Mutating a minibinder against a DUF695 domain-containing protein

The target was a DUF695 domain-containing protein, with this sequence: MSVLDRNVIDFGHEDDDKVTLCISDHIPWDSEILRAHLEVLQDKVNDYLDYIASGQIYEDFGGNGKTPNIKIIFCHKPTKEVEFFLNKIKETVINNEYTFEWIYRPV

The starting design was a 79-residue minibinder: SKNRRFFFSPIHNLKLAEEALEQALYLAEGDQSDMKRALRAFVRALKKSGVSREEIRRIIEEFARAFGVEDISSVLELI

The site centered on an exposed target strand running from Phe11 to Glu14. Binder residues 5 to 8 paired with it through backbone hydrogen bonds, while the binder's first helix lay against target Phe11, Ile73 and Arg105. All complexes were computer models, so the structures and binding outcomes are predictions rather than measurements. Every mutation was made in the binder, and each mutant was compared with the parent sequence, the best design up to that point.

Mutant 1. Bearing Phe7→His, the binder was predicted to bind less strongly. Binder Phe7 had formed a backbone hydrogen bond with target Gly12 and nestled against target His13, Val19, Leu21 and Phe61. The mutant could not be placed reliably, but a smaller, more polar ring probably suited this largely hydrophobic patch less well.

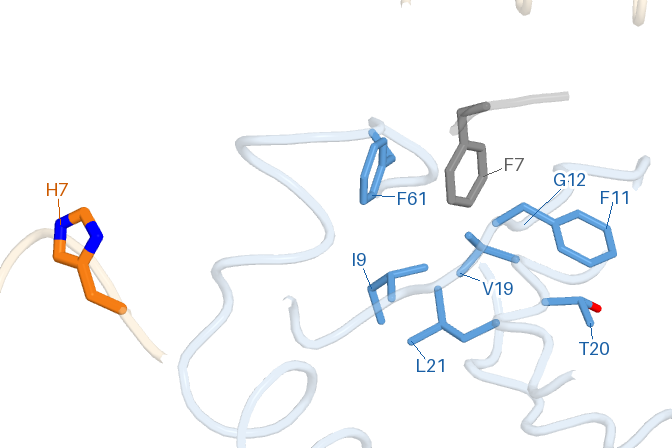
Phe7→His overlaid on the parent's pose, with the old side chain gray, the new one orange and target residues, including Val19, Leu21 and Phe61, blue. The close-ups each come from a single predicted structure, whose polar contacts are dashed; the discussion ignores those that don't recur across predictions.

Mutant 2. Asn13→His seemed to hurt predicted binding badly. Binder Asn13 sat in a loop without any lasting target contact, and the mutant's position on the target was uncertain. The contacts did not explain this loss.

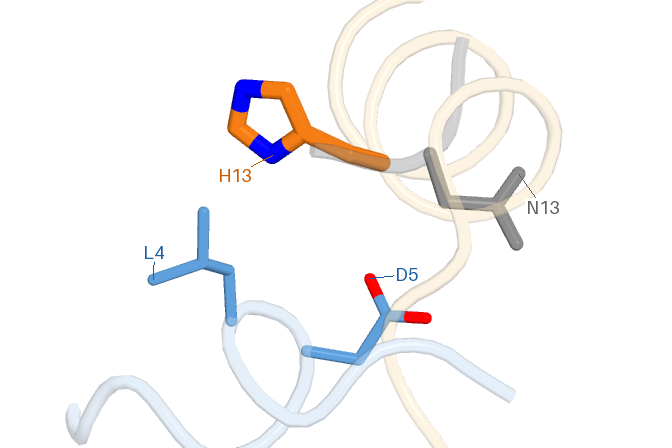
Asn13→His overlaid on the parent's pose, with target Leu4 and Asp5.

Mutant 3. With Phe8→Trp, the binder was expected to bind far less tightly. Phe8, on the binder strand, had rested against target Phe11, and no dependable arrangement emerged for its replacement. Tryptophan is also aromatic, so its larger double ring may simply have been too bulky for the space.

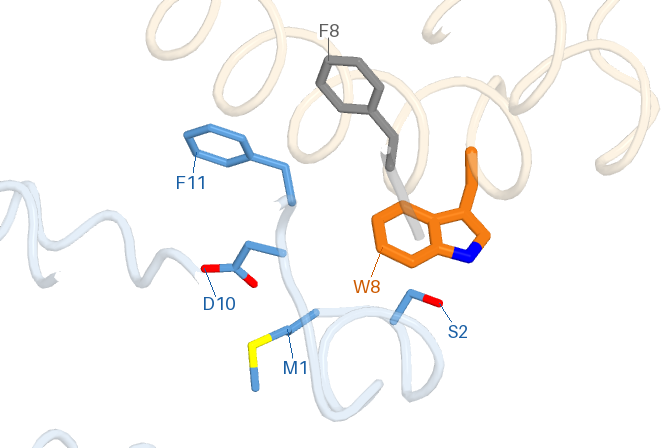
Phe8→Trp overlaid on the parent's pose, with target Met1, Asp10 and Phe11.

Mutant 4. Ser9→Val was classed as lowering predicted affinity. Binder Ser9, in the loop just after the strand, had hydrogen-bonded to the backbone of target Ile9. The mutant complex was uncertain, but valine lacks a hydroxyl, and its branched side chain could have crowded the neighboring backbone.

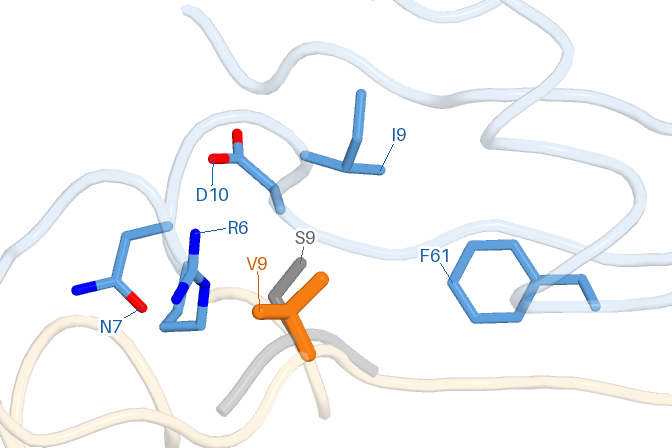
Ser9→Val with target Asn7, Ile9 and Asp10.

Mutant 5. I'd call Ser9→Glu a loser by a wide margin in predicted binding. It gave no trustworthy fit to the target. Where serine had reached the backbone of target Ile9, glutamate would have brought extra length and a negative charge near target Asp10, either of which might have been unfavorable.

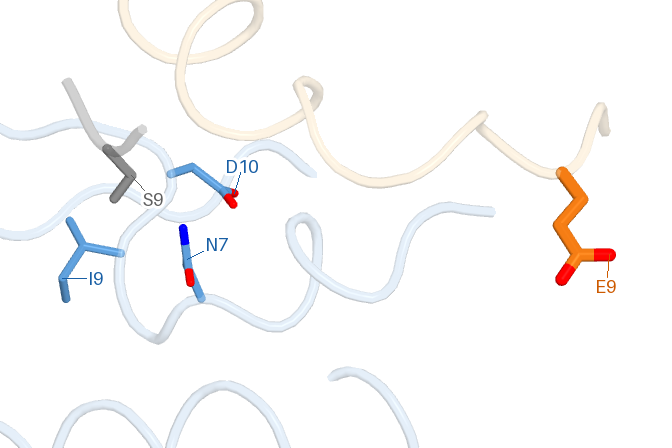
Ser9→Glu overlaid on the parent's pose, with target Asn7, Ile9 and Asp10.

Mutant 6. For Ser9→Gly, the computed verdict was a gain. In place of serine's bond to target Ile9, glycine made backbone-to-backbone hydrogen bonds with target Ile9 and Asp10, and binder Phe8 picked up a contact with target Met1. Having no side chain probably let the backbones draw closer, which would also account for valine and glutamate faring poorly. This mutant became the parent sequence.

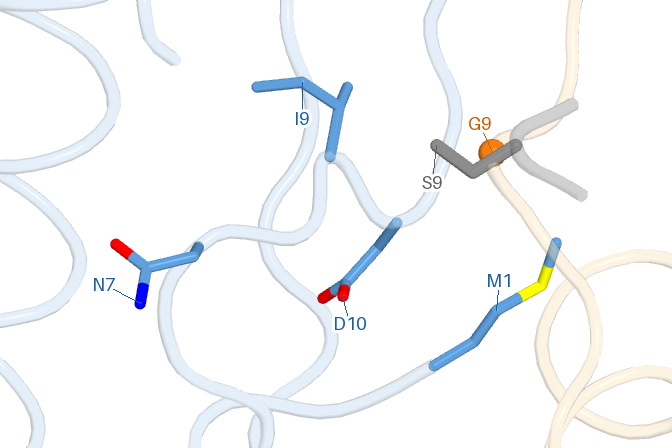
Ser9→Gly with target Met1, Ile9 and Asp10.

Mutant 7. Bearing Arg5→Val, Phe8→Ile and His12→Glu, the binder was predicted to bind much less strongly. Binder Arg5 had formed a salt bridge with target Glu14, binder Phe8 had lain against target Met1 and Phe11, and binder His12 had only grazed target Val8. Losing the salt bridge or the ring was a plausible cause, but the mutant had no reliable placement and the effects could not be separated.

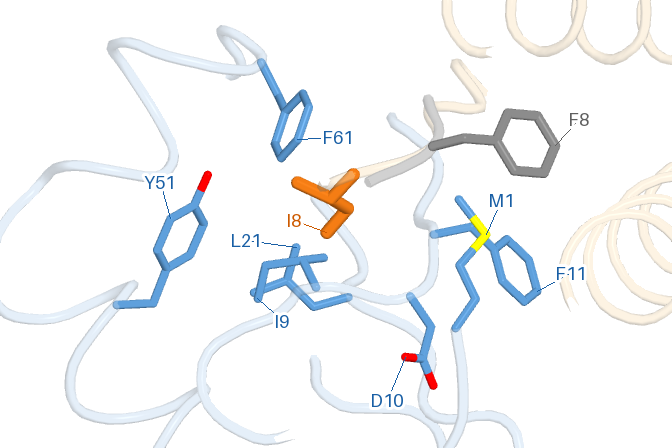
Phe8→Ile overlaid on the parent's pose, with target Met1, Asp10 and Phe11.

Mutant 8. Gly9→Phe appeared to damage modeled binding severely. Glycine had bonded to the backbone of target Ile9 and Asp10, whereas phenylalanine left the complex poorly defined. This fitted the idea that binder position 9 had little room for a side chain.

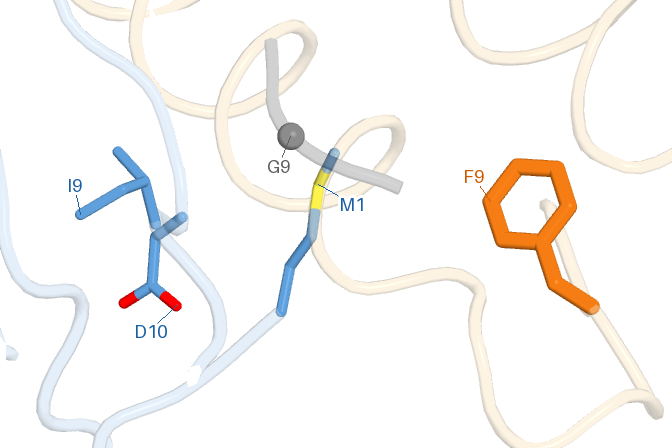
Gly9→Phe overlaid on the parent's pose, with target Met1, Ile9 and Asp10.

Mutant 9. With Arg5→Lys, Phe7→Lys and Glu19→Ile, the binder was expected to bind far less tightly. No convincing complex emerged. Lysine kept the charge of binder Arg5, though perhaps not its hydrogen bond to the backbone of target Phe61, and binder Glu19 had merely brushed target Hisn26's side of the site. A charge replacing binder Phe7 among hydrophobic residues was the likeliest problem, although it was not tested alone.

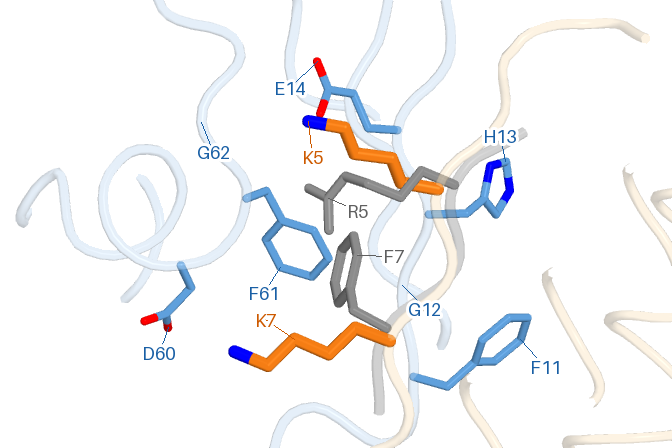
Phe7→Lys and Arg5→Lys with target Phe11, Glu14 and Phe61.

Mutant 10. The pair Phe6→Trp and Tyr26→Gln was classed as greatly enhancing predicted affinity. Binder Phe6 had contacted target His13, and the broader tryptophan reached target Phe11 as well. On the binder helix, Tyr26 had leaned on target Arg105, which glutamine only skimmed. Binder Glu29 gained a salt bridge to that arginine, and binder Leu16 met target Ser2, while binder Arg4 lost its bridge to target Asp15 and binder Leu27 left target Phe11. Wider aromatic packing may have helped, but neither mutation was isolated. Both were carried forward.

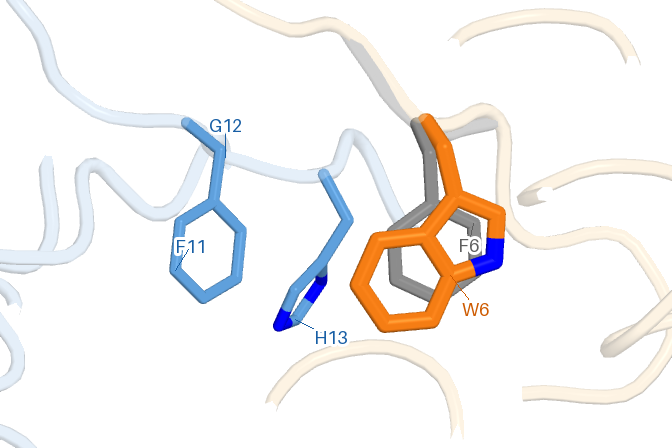
Phe6→Trp with target Phe11, Gly12 and His13.

Mutant 11. I'd call Phe7→Met with Gln26→Met and Glu29→Gln a heavy loser in predicted binding. Binder Met7 kept the backbone bond to target Gly12 and touched target Ile9 and Phe61, but gave up the ring's other packing, including target Val19 and Leu21. Binder Met26 had no stable contact, and neutral Gln29 could not keep the salt bridge to target Arg105. Any of these might have contributed.

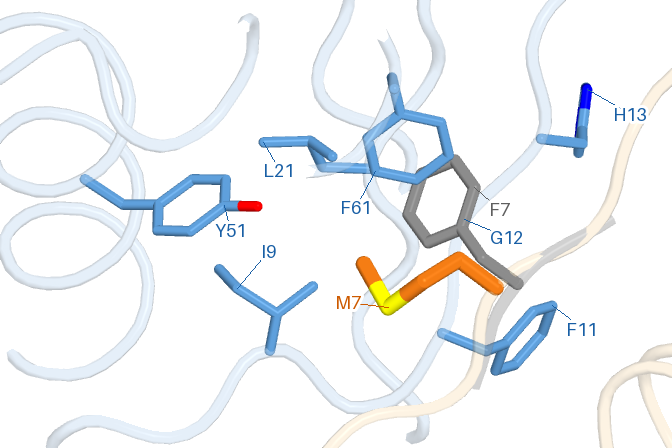
Phe7→Met with target Ile9, Gly12, Leu21 and Phe61.

Mutant 12. For Glu22→Arg, the predicted verdict was a gain. Glu22, on the binder helix, had rested on target Val107. Arginine made no persistent contact, and the bridge from binder Glu29 to target Arg105 disappeared, so the contacts offered no explanation for the improvement. Arg22 joined the parent sequence.

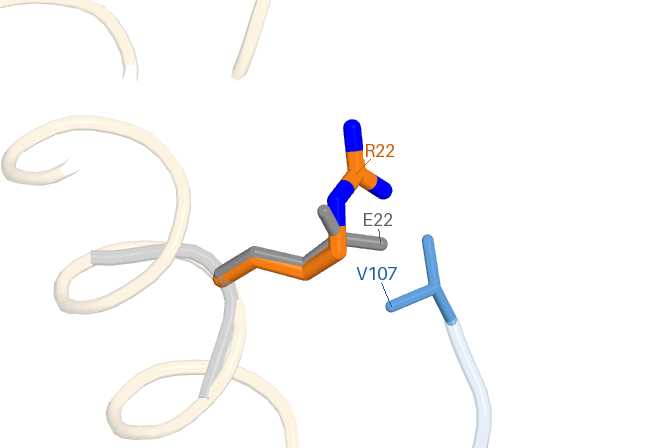
Glu22→Arg with target Val107.

Mutant 13. Bearing Pro10→Lys, His12→Arg and Glu19→Ile, the binder was predicted to bind more strongly. In the binder loop, Pro10 had sat against target Val8 and His12 had lacked a steady partner. Both replacements lightly touched the target's N-terminal loop, where positive charge may have complemented target Asp5. Binder position 19 traded a faint contact with target Val107 for equally faint ones with target Ser24, His26 and Cys75. Binder Leu16, Arg22 and Gln23 gained contacts with target His26, Val107 and the Ile73 backbone, respectively, suggesting a better-seated helix. All three mutations were kept, with no way to divide the credit.

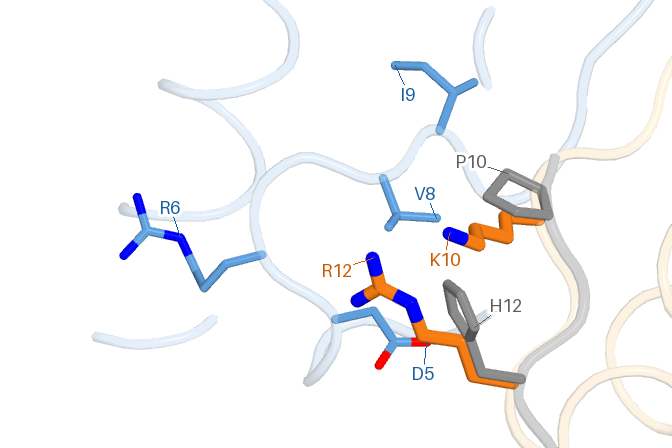
Pro10→Lys and His12→Arg with target Asp5, Arg6, Val8 and Ile9.

Mutant 14. Arg4→Gly with Phe8→Leu seemed to hurt predicted binding greatly. Binder Arg4 had lain against target His13 and Asp15, whereas glycine hardly reached the target. Binder Leu8 retained target Met1 but lost target Phe11. The missing packing probably outweighed new contacts from binder Arg5 to target Phe61 and binder Gly9 to target Ile9.

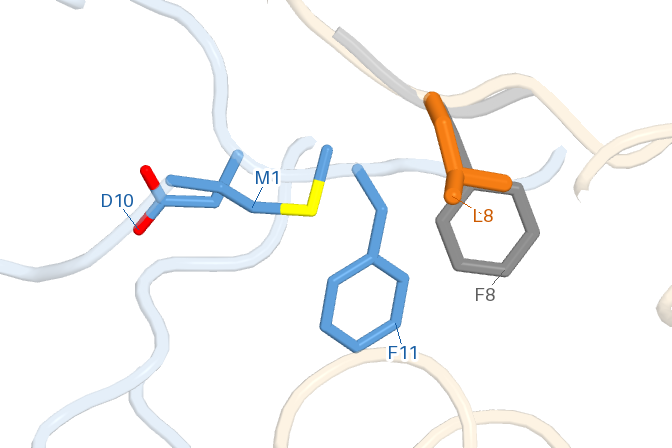
Phe8→Leu with target Met1, Asp10 and Phe11.

Mutant 15. With Trp6→Gln, the binder was expected to bind much less tightly. Binder Trp6 had spanned target Phe11 and His13, and the mutant could not be positioned with confidence. This single mutation showed that the side chain mattered, probably because a flexible amide cannot replace a broad aromatic face.

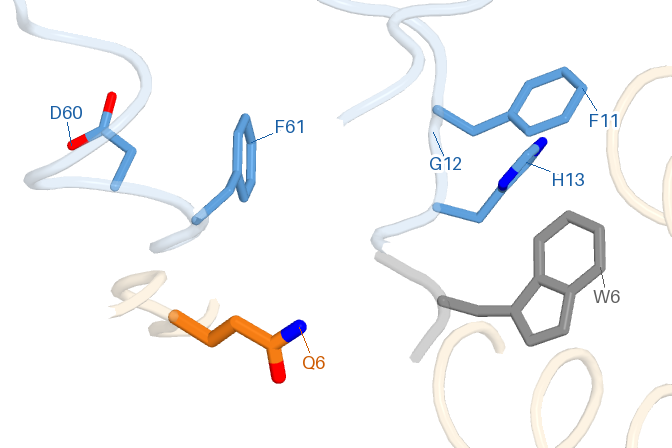
Trp6→Gln overlaid on the parent's pose, with target Phe11, Gly12 and His13.

Mutant 16. The pair Lys10→Glu and Leu16→Ile was classed as sharply lowering predicted affinity. Binder Lys10 had grazed target Met1, Val8 and Ile9, while binder Leu16 had fitted against target Ser2 and His26. Charge reversal near an acidic stretch of the target, or a β-branched residue in the binder helix, could have been responsible, but the mutant complex was too uncertain to tell.

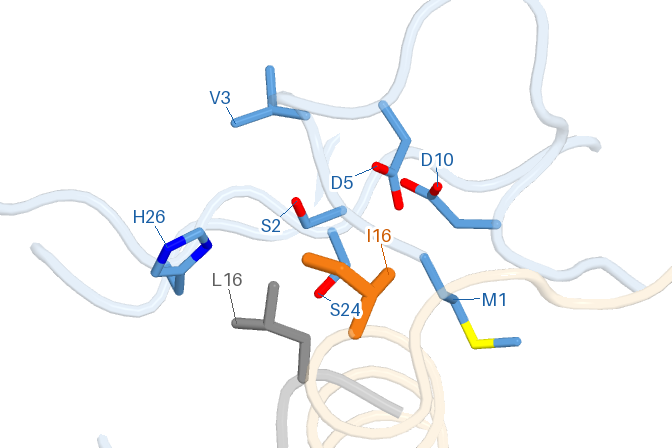
Leu16→Ile overlaid on the parent's pose, with target Ser2, Ser24 and His26.

Mutant 17. I'd call Ser1→Lys with Arg4→His and Phe7→Ser a big loser in computed binding. Binder positions 1 and 4 both lost touch with target Asp15, though His4 stayed against target His13. Binder Ser7 kept the backbone bond to target Gly12 but packed only against target Phe61. As with methionine, this suggested that strand pairing could not make up for the missing ring, although the accompanying mutations may have contributed.

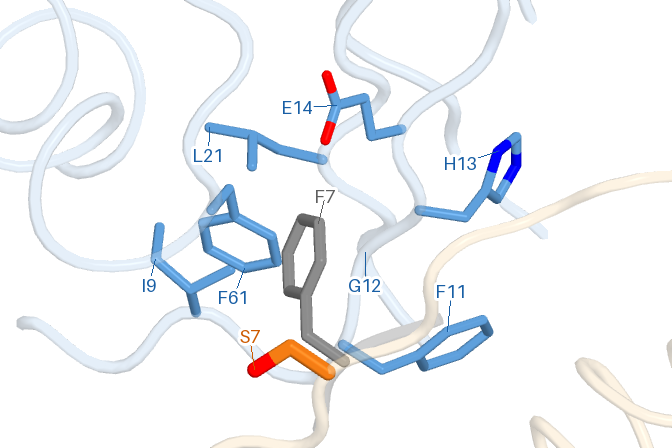
Phe7→Ser with target Phe11, Gly12, Leu21 and Phe61.

Mutant 18. For Arg4→Asn, the computed verdict was roughly neutral. Arginine had contacted target His13 and Asp15, while asparagine stayed against that histidine and hydrogen-bonded to it. Binder Gly9 also regained a backbone bond to target Ile9. Positive charge therefore seemed dispensable at binder position 4, and the parent sequence stayed unchanged.

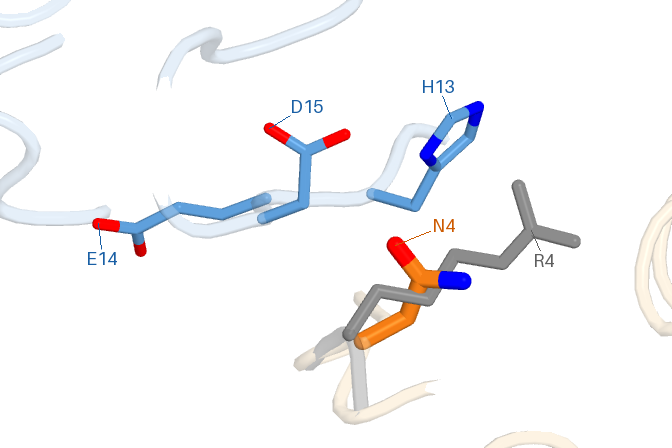
Arg4→Asn with target His13, Glu14 and Asp15.

The best design overall was mutant 13, which carried Phe6→Trp, Ser9→Gly, Pro10→Lys, His12→Arg, Glu19→Ile, Glu22→Arg and Tyr26→Gln. Its interface was modeled with confidence, and it was predicted to bind far better than the starting design.

Its sequence was: SKNRRWFFGKIRNLKLAEIALRQALQLAEGDQSDMKRALRAFVRALKKSGVSREEIRRIIEEFARAFGVEDISSVLELI

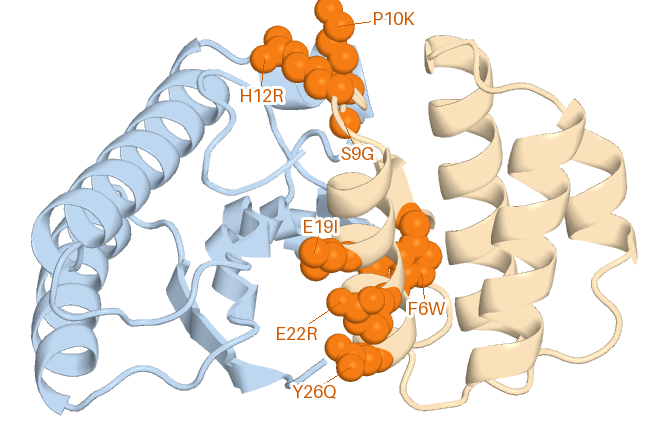
The final complex, with the target pale blue, the binder pale orange and the side chains that differ from the start shown as orange spheres.

Against this target, the predictions favored a binder strand paired with target Gly12 and Glu14 and bearing a run of aromatic side chains. Binder position 6 did best as tryptophan across target Phe11 and His13, position 7 as phenylalanine against target Val19, Leu21 and Phe61, and position 8 as phenylalanine against target Met1 and Phe11. On either side, binder Arg5 supplied a salt bridge to target Glu14, and binder Gly9 bonded to the backbone of target Asp10.

The favored helix set binder Leu16 against target Ser2 and His26, the binder's small Ala20 and Ala24 over target Phe11, and binder Leu27 on target Ile73. Binder Gln23 hydrogen-bonded to target Ser24 and the Ile73 backbone, and binder Gln26 to the backbone of target Pro106. Arginine was preferred over glutamate at binder position 22, while positive residues at positions 10 and 12 were supported only as part of a group. Position 4 accepted arginine or asparagine.

The predictions argued against polar replacements for the binder's strand aromatics, tryptophan at position 8, larger side chains at position 9 and histidine at position 13. Aliphatic replacements at positions 7 and 8 also fared poorly, though they were tried only alongside other mutations.